# A nanobody against ribonuclease P protein component 2

The target is ribonuclease P protein component 2 from a Candidatus Woesearchaeota archaeon, a subunit of the enzyme that trims the 5′ ends of precursor tRNAs.

Target sequence: MKPILPSLREKNRYIVYALKSDKKLKFDDIKMAIEKAHLDFLGELGSASSGIRVMDHFSQNKGIVKVNSKFLDKSRVALMMMDKVKGSKVEVKNVGVSGTLKKAKAKFFNNGGGV

Starting nanobody: EVQLLESGGGLVQAGDSLRLSCAASGRTSRIFSIGWFRQAPGKEREFVAAILWKAGRTYYADSVKGRFTISRDNAKNTVYLQMNSLKPEDTAIYYCAASENLREAAVYKAGKYAYWGQGTQVTVSS

Structure prediction before any mutation:
């Protein structure tokens, strides 16, 4: 097995999204809706190729989606097209994008150590 | 039900520009994408460009990329196709179409579009 050169490796991106809803939403339902939105837009093969992972970090009505950098814009479209979570109306906003999970948390979430 | 009305076609010289308009009416909230397709005499209808209604992402056929620009005016429920550097091979009837299909791959496929305008003739002379 040959190692892949760093310049040829797929890079990941971390999308921070925010949800606006009149109702309290369970994270597991949000995760399922995000996964469905990617399946609807990209299909099974496209969604698998995107490397989508809904990260467990969720606070302040914001969460994080990890995707391959080649699928960054397509994942943002899938998120924007979400209008319901478990039947409840939602509005999804793109808050920002980072190259690492640590940077996404530090920049877009109010952590006690990040004044 | 979505109704589509094209306008802006005509006769121009090679190198000229034209702007086509597609006005959407009816239940426009159900639209996922608006596409432009064209059909030259004796040829199959082919994809030209598309825009996702809400997200604004655009798609272009290779033959028009860099010359044509699709855009949307949300206030008027109107999609535009700006056609620059026109060539004789761009001569065709141009149709706008609307799709409710959520799949990105369906954006390129005429058969996935449920609503069609009547078409507008574009003729580019040498």

Numbering runs sequentially along each chain and follows no antibody scheme. The site on the target is mostly helical: L39 to L42, with G43 in the adjoining loop, and D73, K74, V77, M80 and M81. It offers a hydrophobic patch alongside a few charges.

All structures and outcomes here are computed predictions, and no binding has been measured. Each candidate makes one swap in the template, the best design so far.

## CDR3 and CDR2 around target K74

The first candidate is E104→Y in CDR3. The glutamate lies against target F41 and K74, with a backbone-to-backbone hydrogen bond to the former and a salt bridge to the latter. The swap is predicted to weaken binding greatly. The candidate cannot be placed reliably, so its contacts are unknown, but loss of the charge pair is a likely cause.

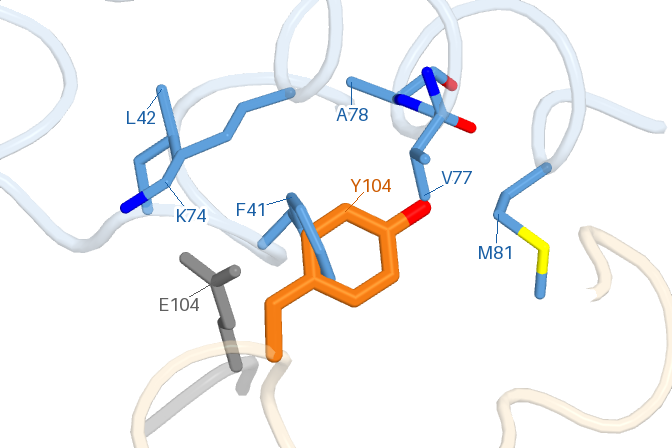
E104→Y overlaid on the template's pose near target F41 and K74, with the old side chain gray, the new one orange and target residues blue. Throughout, dashed lines are the polar contacts of just the one model drawn; some don't hold up in repeat predictions, and the text doesn't count them.

In CDR2, R57→G removes a side chain that touches target V77 and holds a positive charge close to that of K74. The modelled interaction gets much weaker, and the binding position becomes uncertain. Glycine removes the repulsion, but probably costs more in lost contact and added loop flexibility.

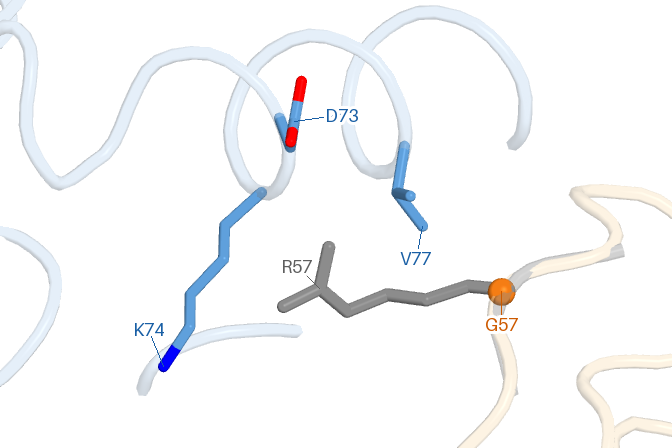
R57→G overlaid on the template's pose, with target D73, K74 and V77.

## Contacts with the target's methionines and D40

K54→L replaces a CDR2 lysine that hydrogen-bonds to the backbone of target M80 and rests against M81. Predicted binding weakens sharply. No dependable contacts emerge, though a leucine side chain could not donate such a hydrogen bond.

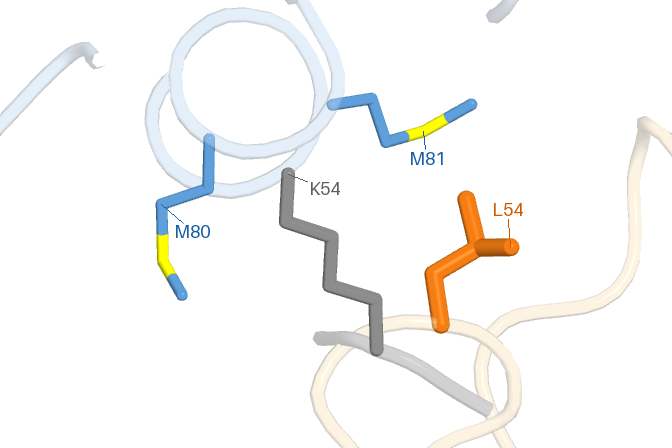
K54→L beside target M80 and M81.

Binder L102, in CDR3, leans on target D40. With L102→S, the modelled interaction becomes far weaker. The arrangement of the complex is unresolved; serine may be too small to fill the leucine's space.

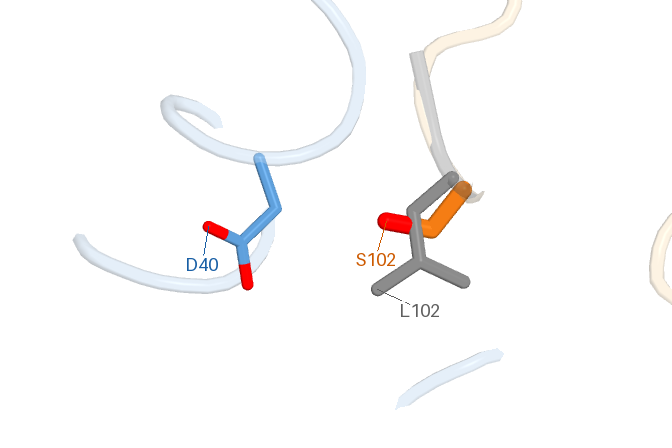
L102→S superimposed on the template's pose beside target D40.

L102→H puts a polar ring in place of the same leucine next to target D40. This swap is predicted to weaken binding severely. There is no trustworthy placement to inspect, but the result suggests that bulk alone is insufficient.

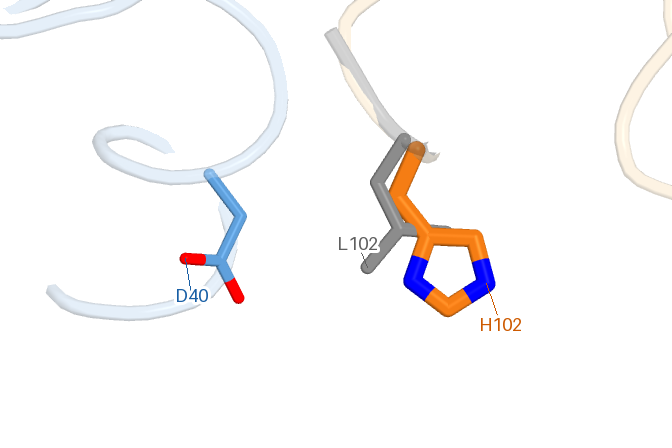
L102→H superimposed on the template's pose beside target D40.

K54→F exchanges the lysine that meets target M80 and M81 for an aromatic residue. The modelled interaction weakens greatly, leaving the nanobody's position in doubt. Since leucine fares similarly, hydrophobicity apparently cannot replace the lysine's polar tip in this template.

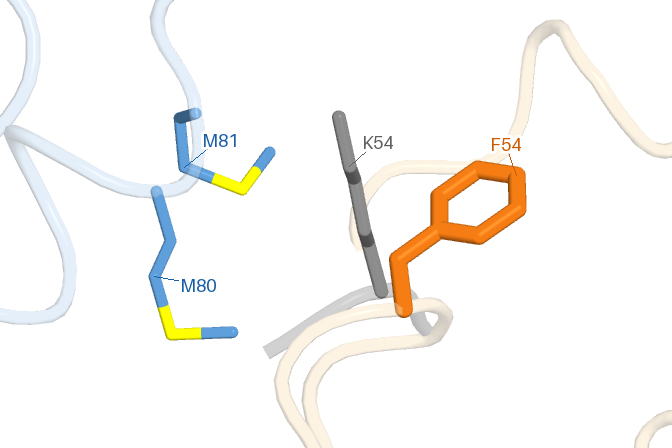
K54→F laid onto the template's pose, with target M80 and M81.

Next comes R103→I, at a CDR3 arginine that hydrogen-bonds to the backbone of target D40 and touches G43. Binding is predicted to be much weaker. The new contacts are uncertain, but a short, branched hydrocarbon probably cannot reproduce arginine's reach or hydrogen bonding.

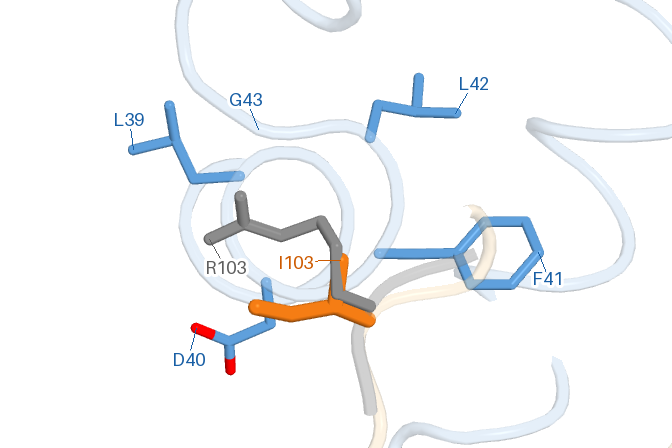
R103→I laid onto the template's pose, with target L39 through G43.

A55→Y enlarges a CDR2 residue whose only target contact is V77. The swap is predicted to strengthen binding, and this candidate becomes the template. Y55 keeps the V77 contact and also reaches target M80 and M81. Its broad ring likely covers hydrophobic surface that alanine leaves exposed.

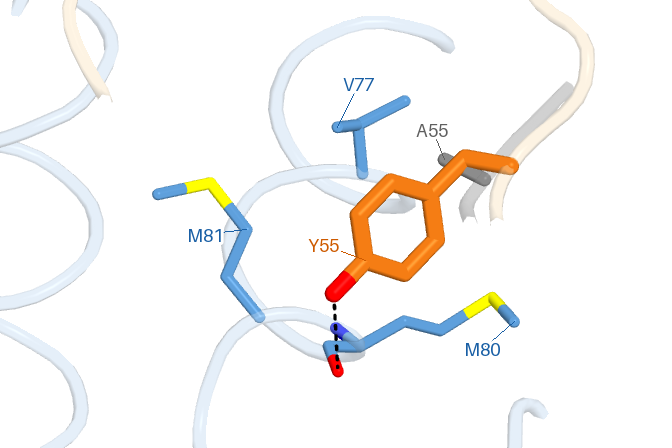
A55→Y with target V77, M80 and M81.

In the new template, binder L102 touches target M81 as well as D40. L102→I changes its branching while keeping its size. The modelled interaction gets far weaker. With no reliable geometry for the candidate, contacts do not explain so large an effect; branching near the backbone may disturb the loop.

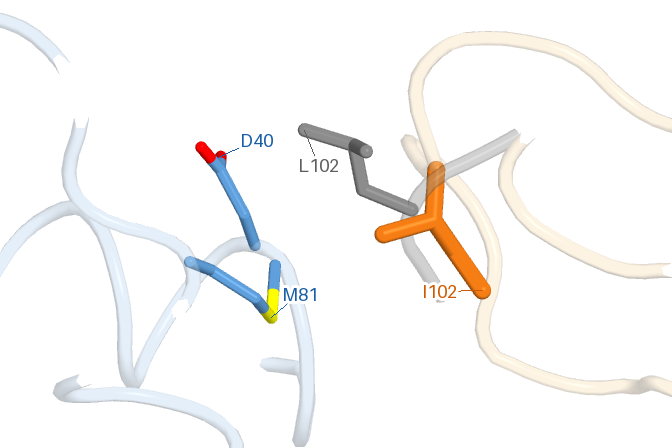
L102→I overlaid on the template's pose, with target D40 and M81.

## The charged patch at target D73 and K74

E104→Y is now tested with Y55 present, where the glutamate still has its backbone bond to target F41 and its salt bridge to K74. Predicted binding is far weaker than the template's. No clear binding position emerges, and the added contacts of Y55 seem unable to make up for the missing glutamate.

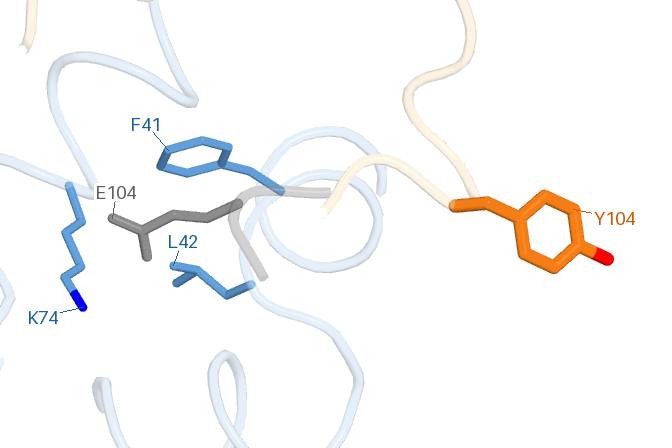
E104→Y overlaid on the Y55 template's pose, with target F41, L42 and K74.

R57→M replaces an arginine that remains near the like charge of target K74 but no longer touches V77. The modelled interaction gets stronger, and M57 joins Y55 in the template. The methionine settles against target D73 and K74, while binder L102 loses its contact with D40. Like glycine, methionine removes the repulsion, but it keeps a long side chain for contact. That may explain the difference, although the two were tested in different templates.

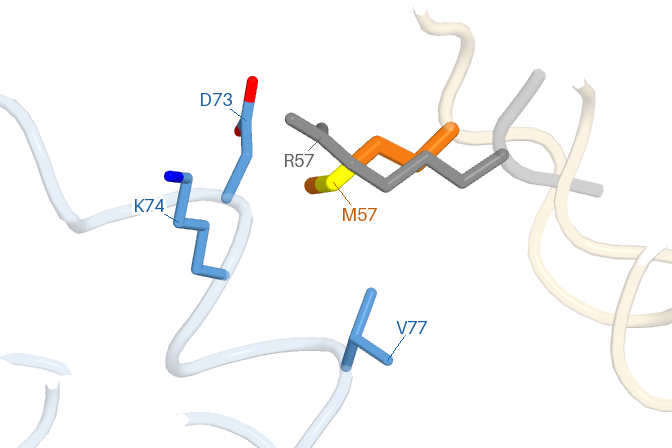
R57→M with target D73, K74 and V77.

With Y55 and M57 both in place, E104→Y again replaces the partner of target F41 and K74. The swap is predicted to weaken binding greatly, and the complex is poorly defined. The same result across these templates suggests that the negative charge facing K74 matters, though tyrosine's bulk could also be responsible.

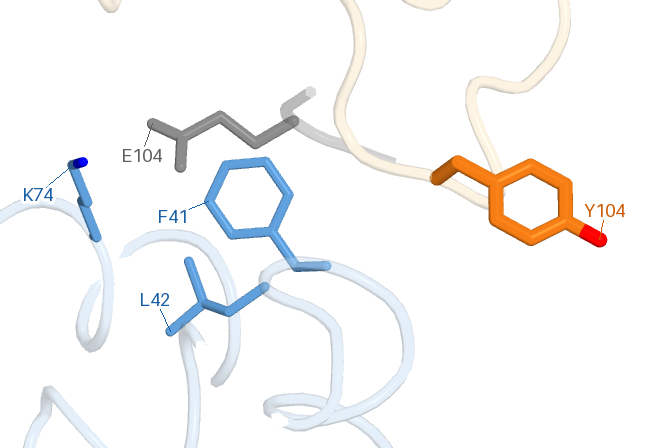
E104→Y overlaid on the pose of the template carrying Y55 and M57, with target F41, L42 and K74.

## The surface around target M81 and F41

L102→E introduces a charge where the leucine now touches only target M81. Predicted binding strengthens, so E102 is carried forward. The glutamate also touches M81, and the contacts therefore do not explain the gain. Its methylene groups may preserve that contact while its charge suits a lysine-rich target. Serine, histidine and isoleucine were tested in earlier templates, so context may also matter.

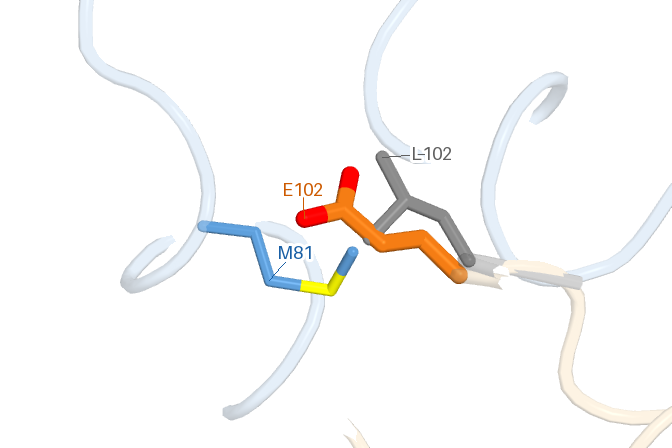
L102→E beside target M81.

In CDR1, F32→Y adds a hydroxyl to a ring that sits against target F41 and M81. The modelled interaction becomes much weaker. Y32 touches the same residues, so the cause is not evident from its contacts. One possibility is the cost of burying a polar group among hydrophobic side chains.

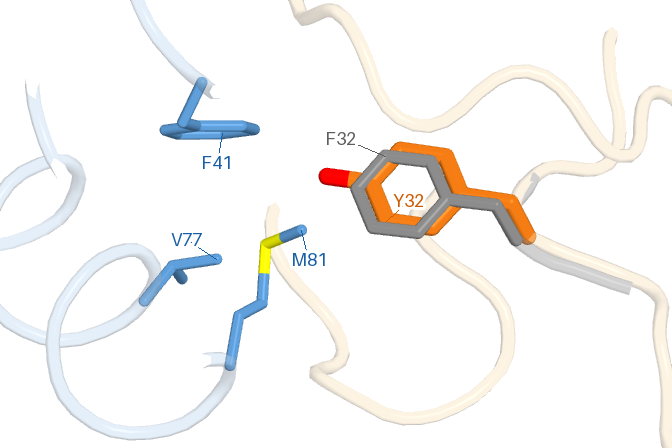
F32→Y with target F41, V77 and M81.

L52→E changes a CDR2 leucine that lies against target F41. A large weakening of binding is predicted. The candidate has no dependable placement; plausibly, a carboxylate is costly to strip of water beside a nonpolar ring.

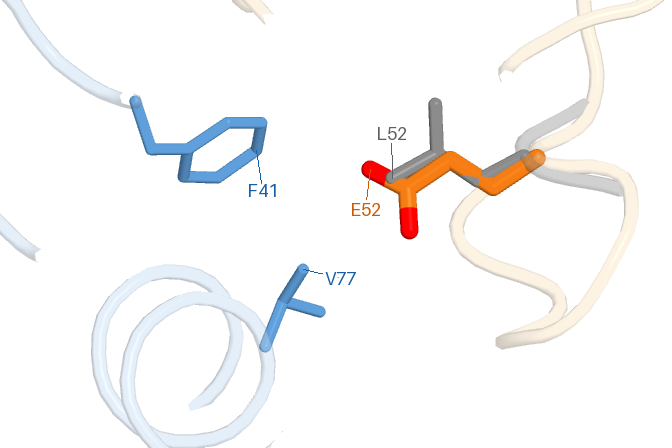
L52→E laid onto the template's pose, with target F41 and V77.

## The whole interface

The best design is A55→Y + R57→M + L102→E. It is predicted to bind far more strongly than the starting nanobody, and its interface is modelled with confidence.

Final sequence: EVQLLESGGGLVQAGDSLRLSCAASGRTSRIFSIGWFRQAPGKEREFVAAILWKYGMTYYADSVKGRFTISRDNAKNTVYLQMNSLKPEDTAIYYCAASENEREAAVYKAGKYAYWGQGTQVTVSS

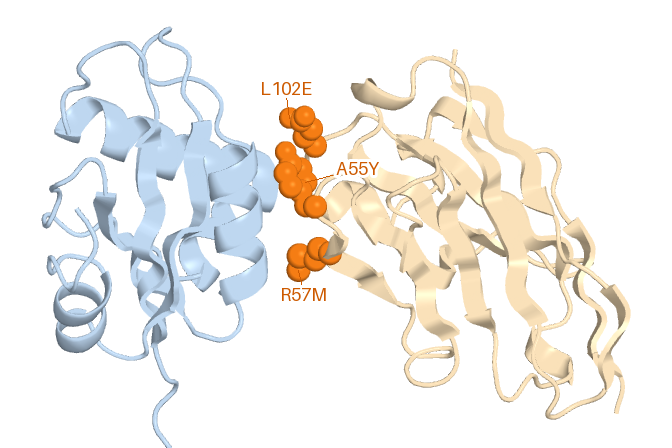
The final complex, with the target pale blue, the binder pale orange and the side chains of Y55, M57 and E102 as orange spheres.

The predictions favor covering the target's hydrophobic patch with nonpolar or aromatic side chains: binder F32 on F41 and M81, L52 on F41, and a large ring at 55 across V77, M80 and M81. At binder position 57 they favor the long, uncharged methionine, which in the final model meets target D73, K74 and V77.

In CDR3 they favor R103 for its hydrogen bond to the backbone of target D40, and E104, which bonds to the backbone of F41 and pairs with K74. Binder position 102 appears selective: glutamate against target M81 is favored with Y55 and M57 present, while serine, histidine and isoleucine are disfavored where tested.

The predictions also argue against tyrosine at binder positions 32 and 104, glutamate at 52, glycine at 57 and isoleucine at 103. Hydrophobic swaps of binder K54 are disfavored in the starting design, although that lysine is not among the final contacts.